SepF, a bacterial cell division protein, poses a two-part chemical problem at this site. An exposed strand edge offers backbone hydrogen bonds, while the sheet beside it presents oily side chains bordered by charges, and a binder has to fit both at once. All structures and binding outcomes here are computed predictions, not laboratory measurements.

Target sequence: MFNKIFSKKKEEEPKIEEFTEVPQEEEGKKVNIMIEKLEGLVDTDPIIKKVKEGNIVLAHIKNLRENNMEELKQSIGKIRTYTANMKGDVVGVGDEWLVVAPPSVEIKRN

Starting binder, a 69-residue minibinder: NERVTVTFVAGDVGFRYSVQASPDNPEEAIEEVADALEELFPPFGIEDEDEREPFLRVVRFLFEILFKQ

The two are predicted to dock like this:
Amino acid sequence: MFNKIFSKKKEEEPKIEEFTEVPQEEEGKKVNIMIEKLEGLVDTDPIIKKVKEGNIVLAHIKNLRENNMEELKQSIGKIRTYTANMKGDVVGVGDEWLVVAPPSVEIKRN
Amino acid sequence: NERVTVTFVAGDVGFRYSVQASPDNPEEAIEEVADALEELFPPFGIEDEDEREPFLRVVRFLFEILFKQ
Repeated sequence: MFNKIFSKKKEEEPKIEEFTEVPQEEEGKKVNIMIEKLEGLVDTDPIIKKVKEGNIVLAHIKNLRENNMEELKQSIGKIRTYTANMKGDVVGVGDEWLVVAPPSVEIKRN
Repeated sequence: NERVTVTFVAGDVGFRYSVQASPDNPEEAIEEVADALEELFPPFGIEDEDEREPFLRVVRFLFEILFKQ
């Protein structure tokens, strides 16, 4: 019975009365986590933009940390300044990742 | 009780991965990410297999802050 094709009548389904009777749009919360690479100062702008849009950003800092610690410090400083201005937060997790959170997300440091 | 859809996005490679997380039992979703990471780690932005565990540590941290545990 799996060879039965139903795609032909998707839009013309006469069950409209059933759908109008019970709205079902409650699905719960959605959270986007953006995975980015921080390989130089130019990569800070996309990260900051995504946080401003309300997303959590995971920035992979391993390559920059190994290759240019000064530029890493500058990049983290810029991200921290812009994130603080919007009342978000920035924290490192381990040696490889920077977590950047919008104001809607509280980071606890215990 | 209230479920949360957590979506990982790696836009550079056009990758999206979603899990459903229960606030009272986030470990189930963490395990789903761990299983997916073993198969799909390059699309998560992880270039080396040795970077899997550091990434999973971040995932656990994120679920703690999202669900305040």

The binder's first strand pairs with the target's edge from Lys29 to Ile35, and its second helix lies across the sheet. Each mutant is made from the best design so far and compared with it. Swapped residues are always the binder's, and the partners they touch are the target's.

Problem. Arg3 grazes the target's Gly28 and Lys29. In the second helix, Val58 rests on the target's Leu58, Val93 and Trp97, and Leu66 on Val31. Gain, loss or no change from Arg3 to Ser, Val58 to Ile and Leu66 to Val?

Solution. A large predicted loss. Ser3 adds a backbone hydrogen bond to Lys29 and the helix residues keep their partners, but the binder moves. Extra bulk at 58 or shorter reach at 66 may be responsible.

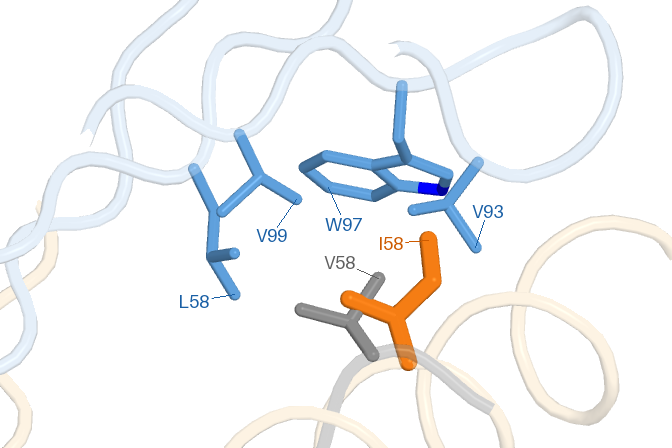
Val58 to Ile near the target's Leu58, Val93 and Trp97, with the old side chain gray, the new orange and the target's residues blue. Only one of the repeated predictions is pictured each time, with dashes for its possible hydrogen bonds; a bond that most other predictions lack is treated as absent in the text.

Problem. Glu2 brushes Gly28 and Lys29, Ala10 brushes Ile35, and helical Phe55 lies against the target's Ile35, Leu58 and Trp97. Which way do Glu2 to Gln, Ala10 to Tyr and Phe55 to Val shift affinity?

Solution. Downward; predicted affinity drops steeply. Gln2 meets Lys29 and Tyr10 meets Ile35, but Val55 loses hold of the target and the binder repositions. Valine is probably too short to replace the ring.

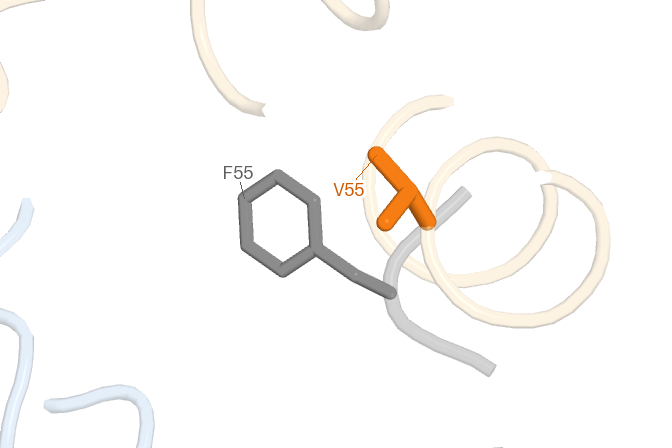
Phe55 to Val, with no target residue close enough to draw.

Problem. Leu66, late in the second helix, covers the target's Val31. Is the binder worse after Leu66 to Gln?

Solution. Yes, it is predicted to bind far worse, and the model cannot place it with confidence. A polar amide probably makes a poor cover for this oily spot.

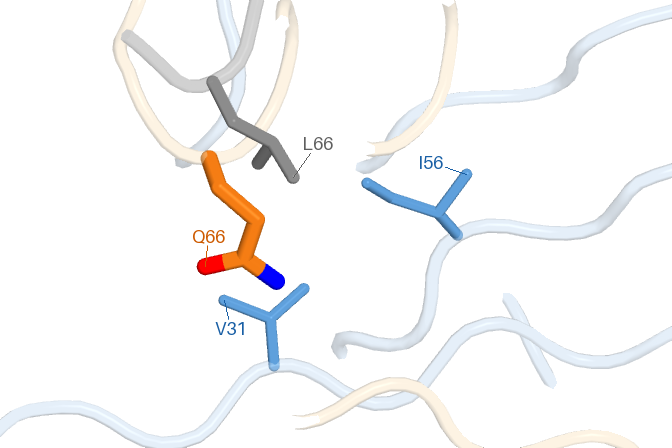
Leu66 to Gln laid onto the earlier pose, near the target's Val31 and Ile56.

Problem. Ala10 skims Ile35, while in the second helix Leu62 touches the target's Ile33 and Leu58, and Ile65 touches Ile107. What happens to binding with Ala10 to Tyr, Leu62 to Phe and Ile65 to Arg?

Solution. It likely falls a long way. Tyr10 reaches Ile35, Phe62 moves to Ile56, and Arg65 forms a salt bridge with Asp89 and bonds to the Pro102 backbone. These new contacts apparently cannot repay the disturbed nonpolar fit.

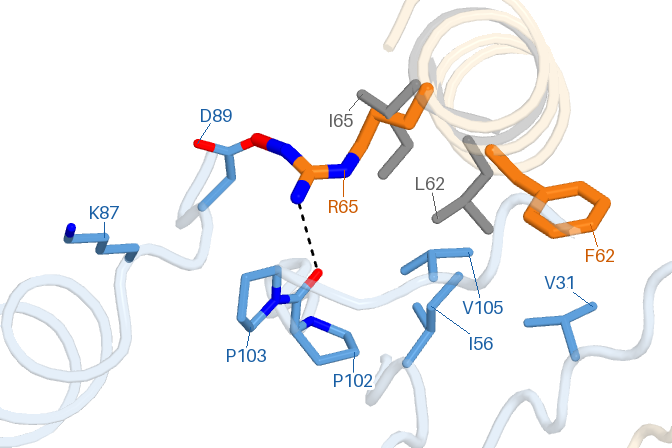
Leu62 to Phe and Ile65 to Arg, with target residues including Ile56, Asp89 and Pro102.

Problem. Leu62 faces the sheet at the target's Ile33 and Leu58. How would Leu62 to Ile change engagement?

Solution. It strengthens predicted engagement, and the swap is carried forward. Ile62 keeps both partners and adds Ile56. Size and oiliness are unchanged, so branching nearer the backbone probably suits this surface better.

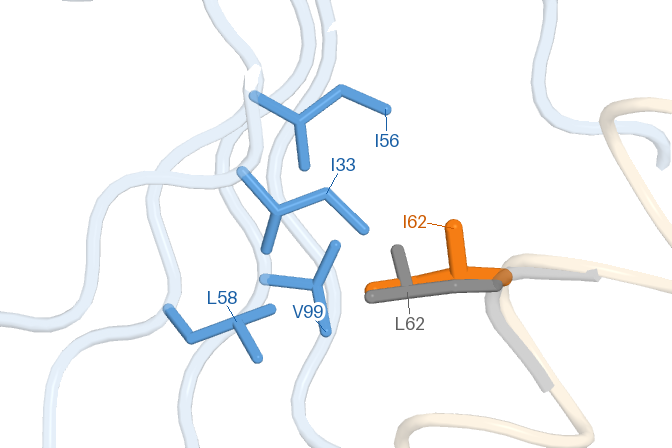
Leu62 to Ile among the target's Ile33, Ile56, Leu58 and Val99.

Problem. Glu2 touches Gly28. On the pairing strand, Phe8 covers Ile33 and Ile35, while Val9 bonds to their backbone and touches Met34. Can I order Glu2 to Leu, Phe8 to Leu and Val9 to Leu without worrying about binding?

Solution. No, binding likely drops sharply. Leu2 and Leu8 make no lasting contact, and Leu9 only grazes Ile35 as the binder slides. This end of the strand pairing appears to come undone.

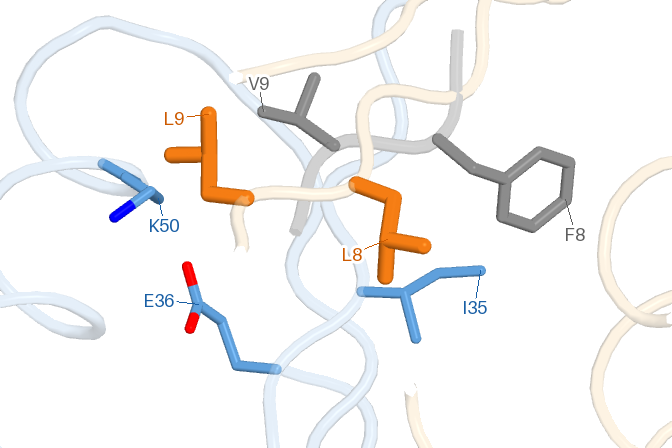
Phe8 to Leu and Val9 to Leu, with the target's Ile35, Glu36 and Lys50.

Problem. Along that strand, Val4 touches Lys29 and Val31, Thr5 bonds to their backbone, and Val9 lies beside Met34. Gain, loss or no change from Val4 to Glu, Thr5 to Tyr and Val9 to Leu?

Solution. A predicted loss. The backbone bonds survive, Tyr5 touches Lys30 and Leu9 adds Asn32, but Glu4 gives up Val31. All three swaps remove beta-branched residues, which may weaken the strand.

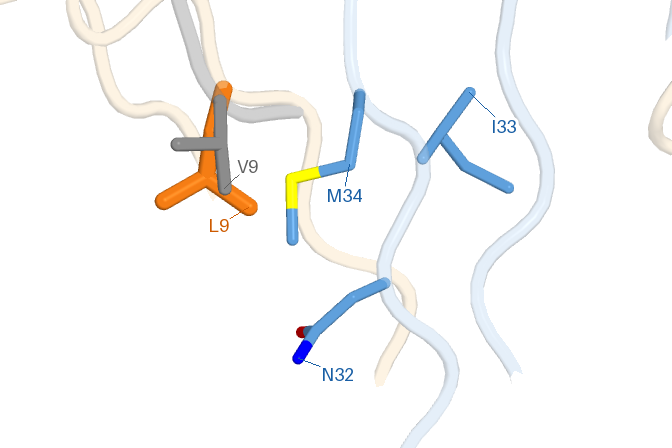
Val9 to Leu beside the target's Asn32, Ile33 and Met34.

Problem. Glu2 touches Gly28, Val58 sits against the target's Leu58, Val93 and Trp97, and Lys68 has no regular partner. Which way do Glu2 to Arg, Val58 to Ala and Lys68 to Asn shift affinity?

Solution. Upward; predicted affinity rises greatly, and all three swaps are carried forward. Arg2 is free, Ala58 keeps the same partners, and Asn68 makes a backbone hydrogen bond with Lys108. The binder's Val6 and Leu40 pick up Val31 and Ile35. Alanine may let the helix settle closer, though no swap can be credited alone.

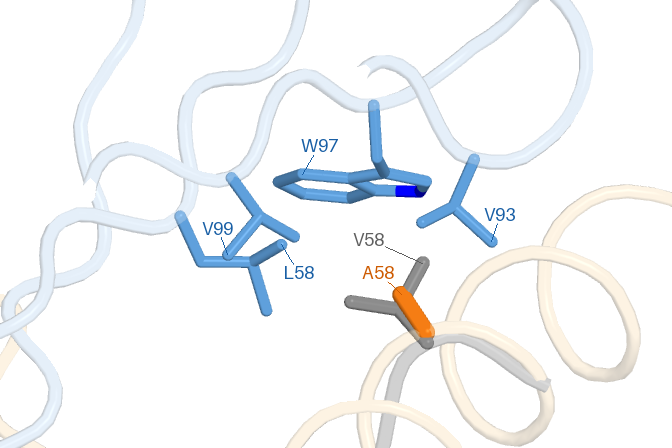
Val58 to Ala facing the target's Leu58, Val93, Trp97 and Val99.

Problem. Phe61 covers Val91, Val93 and Val99, Ile62 touches the target's Ile33, Ile56, Leu58 and Val99, and Asn68 bonds to Lys108. Is the binder worse after Phe61 to Trp, Ile62 to Met and Asn68 to Asp?

Solution. Yes, it is predicted to bind much worse. Trp61 keeps the valines, but Met62 loses Val99, and Asp68 touches Lys108 without the hydrogen bond. The binder shifts, perhaps to accommodate the larger ring.

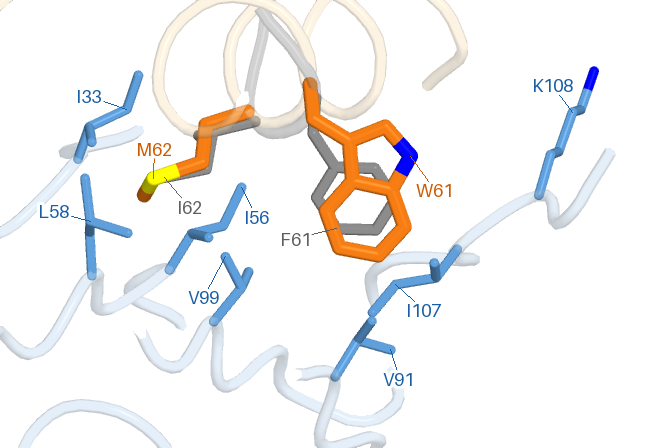
Phe61 to Trp and Ile62 to Met, with target residues including Ile56, Val91 and Val99.

Problem. Phe55 spans the target's Ile35, Leu58 and Trp97. What happens to binding in the Phe55 to Asn mutant?

Solution. It likely goes down. Asn55 hydrogen-bonds to Trp97 but leaves the other partners, and the binder moves. A polar bond seems a poor trade for broad nonpolar cover.

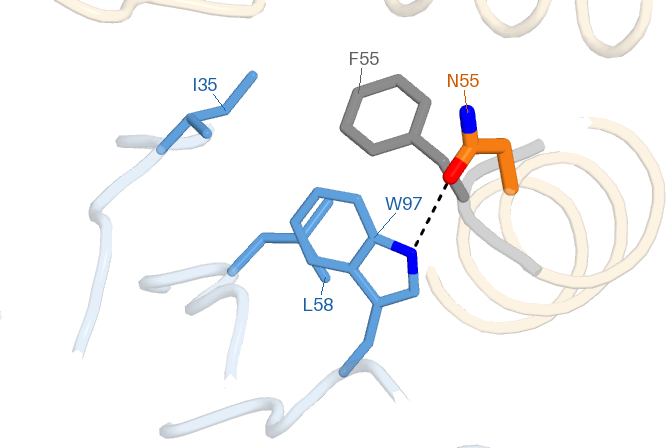
Phe55 to Asn near the target's Ile35, Leu58 and Trp97.

Problem. Ile46, in a loop, touches His60 and Trp97, Pro54 meets Glu96, and Phe55 also leans on Trp97. How would Ile46 to Val, Pro54 to Ser and Phe55 to Val change engagement?

Solution. They greatly weaken predicted engagement. Ser54 hydrogen-bonds to Glu96 and Trp97, but Val46 disengages and Val55 only skims Trp97. The shorter side chains probably leave the target's ring poorly enclosed.

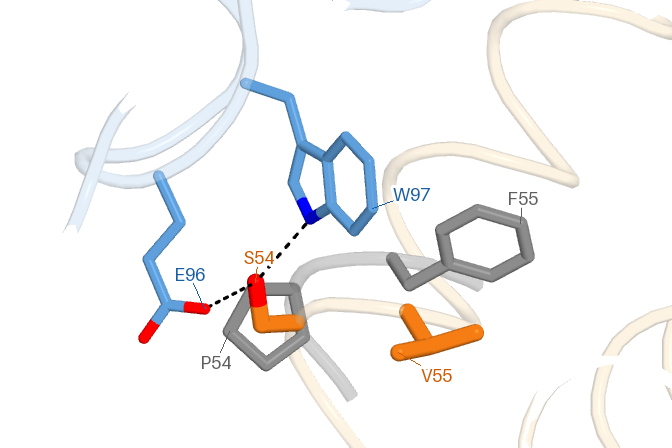
Pro54 to Ser and Phe55 to Val beside the target's Glu96 and Trp97.

Problem. Val4 touches Lys29. In the first helix, Glu39 has no partner, while Phe44 contacts Ile35, Glu36, Lys37 and His60. Can I safely order Val4 to Ile, Glu39 to Asn and Phe44 to Leu?

Solution. No, binding likely drops. Ile4 keeps Lys29 and Asn39 stays free, but Leu44 merely brushes Ile35 and Lys37. The missing ring is the likeliest cause.

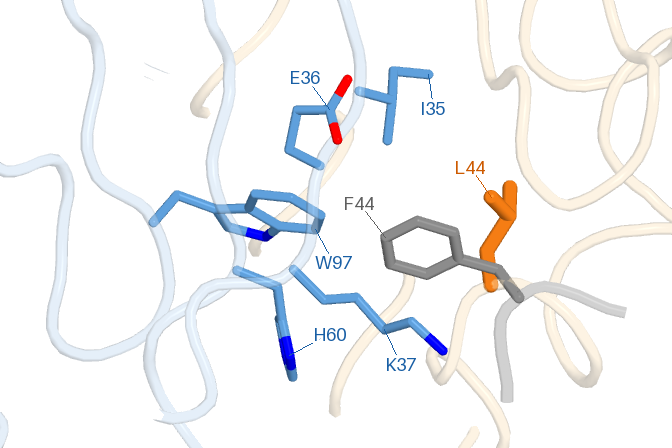
Phe44 to Leu, with target residues including Ile35, Lys37 and His60.

Problem. Ala10 grazes Ile35, Ile62 nests among the target's Ile33, Ile56, Leu58 and Val99, and Asn68 bonds to Lys108. Gain, loss or no change from Ala10 to Met, Ile62 to Leu and Asn68 to Tyr?

Solution. A large predicted loss. Met10 reaches Ile35 and Tyr68 lets go of the target. Leu62 keeps all of isoleucine's partners, so any cost of this reversal probably lies in finer shape.

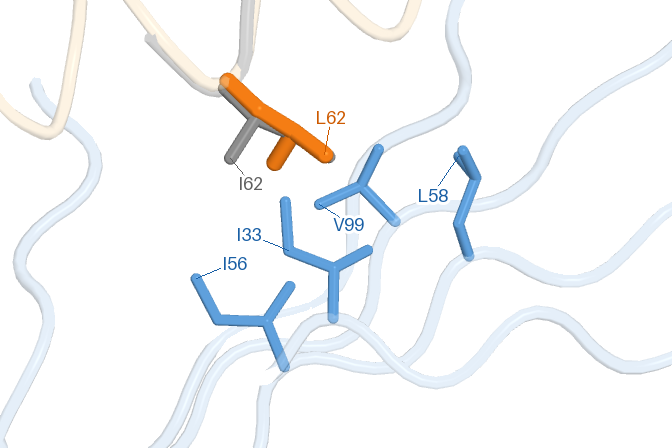
Ile62 to Leu among the target's Ile33, Ile56, Leu58 and Val99.

Problem. Val4 meets Lys29, Phe44 spreads over Ile35 through Lys37 and His60, and Phe61 covers Val91, Val93 and Val99. Which way do Val4 to Ile, Phe44 to Arg and Phe61 to Tyr shift affinity?

Solution. Sharply downward, in the prediction. Ile4 contacts the target only lightly, Arg44 retains just Lys37, and Tyr61 loses Val99. A positive charge beside lysine and a hydroxyl among valines may both be unwelcome.

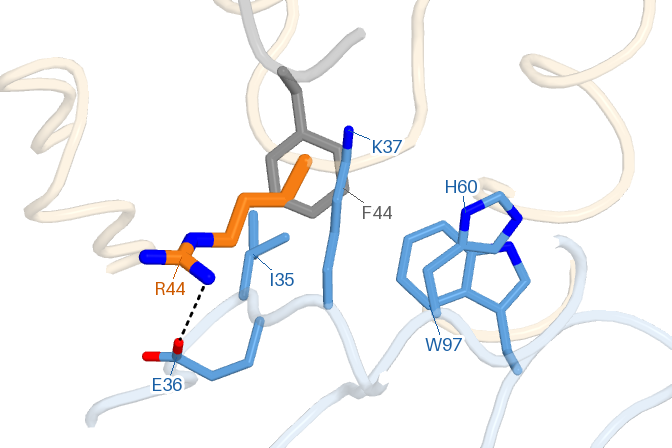
Phe44 to Arg, with target residues including Ile35, Lys37 and His60.

Problem. Ile46 touches His60 and Trp97, Ala58 faces the target's Leu58, Val93 and Trp97, and Gln69 touches Val105 and bonds to the Glu106 backbone. Is the binder worse after Ile46 to Leu, Ala58 to Ile and Gln69 to Lys?

Solution. Yes, its predicted binding is far worse. Leu46 loses His60 and Lys69 detaches. Ile58 finds no new partners, so its bulk may simply prop the helix away from the sheet.

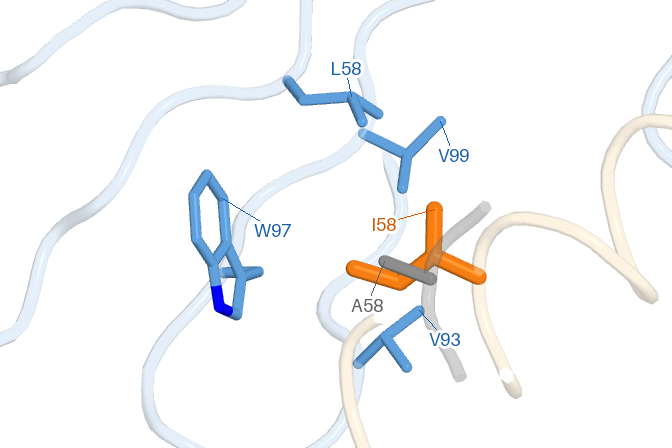
Ala58 to Ile facing the target's Leu58, Val93, Trp97 and Val99.

Problem. Val9 pairs with the backbone of Ile33 and Ile35 and touches Met34. What happens to binding with Val9 to Leu alone?

Solution. It likely goes down. Leu9 keeps everything and adds Asn32, although the binder's Asp48 loses a salt bridge to the target's Lys62. Local contacts do not explain the drop; valine's stronger preference for strands might.

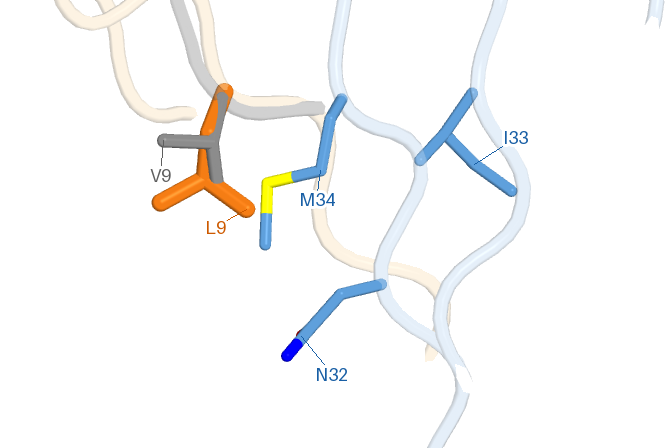
Val9 to Leu beside the target's Asn32, Ile33 and Met34.

Problem. Arg2 has no settled partner, while Thr5 and Val9 pair with the target's edge and touch Lys30 and Met34, respectively. How would Arg2 to Leu, Thr5 to Leu and Val9 to Ser change engagement?

Solution. They weaken predicted engagement greatly. Leu2 finds Glu27, Leu5 keeps threonine's contacts, and Ser9 retains its backbone bonds but loses Met34. Losing beta-branched residues may again loosen the strand.

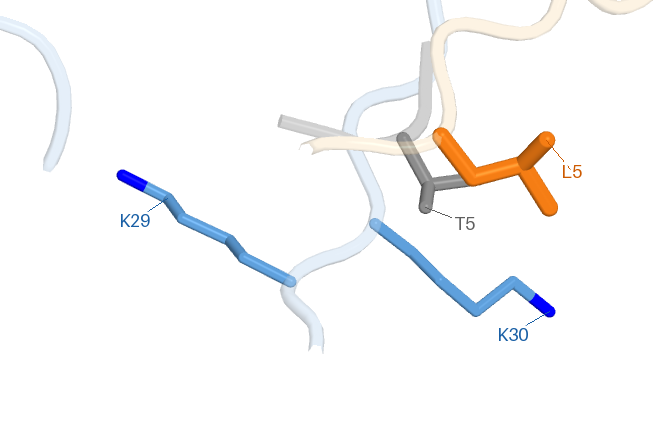
Thr5 to Leu beside the target's Lys29 and Lys30.

The best design overall carries Glu2 to Arg, Val58 to Ala, Leu62 to Ile and Lys68 to Asn. It is predicted to bind far better than the start, with a confidently modelled interface.

Final binder: NRRVTVTFVAGDVGFRYSVQASPDNPEEAIEEVADALEELFPPFGIEDEDEREPFLRAVRFIFEILFNQ

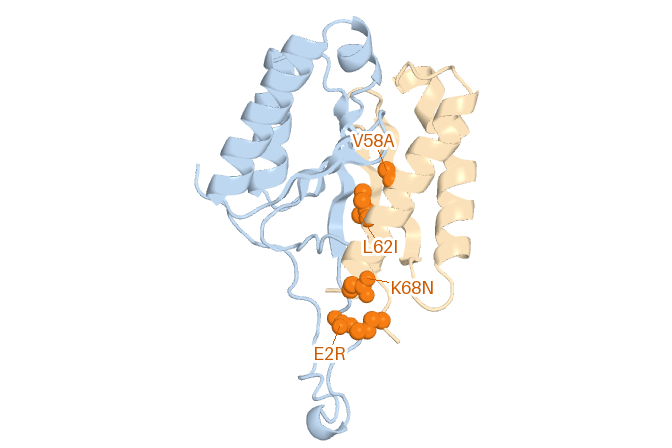
The final complex, with the target pale blue, the binder pale orange and the changed side chains as orange spheres.

The predictions favor a binder strand paired with the target's Lys29 to Ile35, using beta-branched Thr5, Thr7 and Val9, with Phe8 over Ile33 and Ile35. On the sheet, they favor the binder's Phe44, Ile46 and Phe55 around the target's Ile35, His60 and Trp97, followed by a small Ala58, Phe61 over the valines, Ile62, and nonpolar Ile65 and Leu66. Asn68 and Gln69 supply hydrogen bonds at the rim.

Single swaps support the choices at binder positions 9, 55, 62 and 66; the rest are inferred from grouped swaps or modelled contacts. The predictions argue against polar side chains at 55 and 66, leucine at 9 and, less certainly, bulk at 58 or replacing the phenylalanines. New polar bonds do not appear to compensate for a poorer nonpolar fit.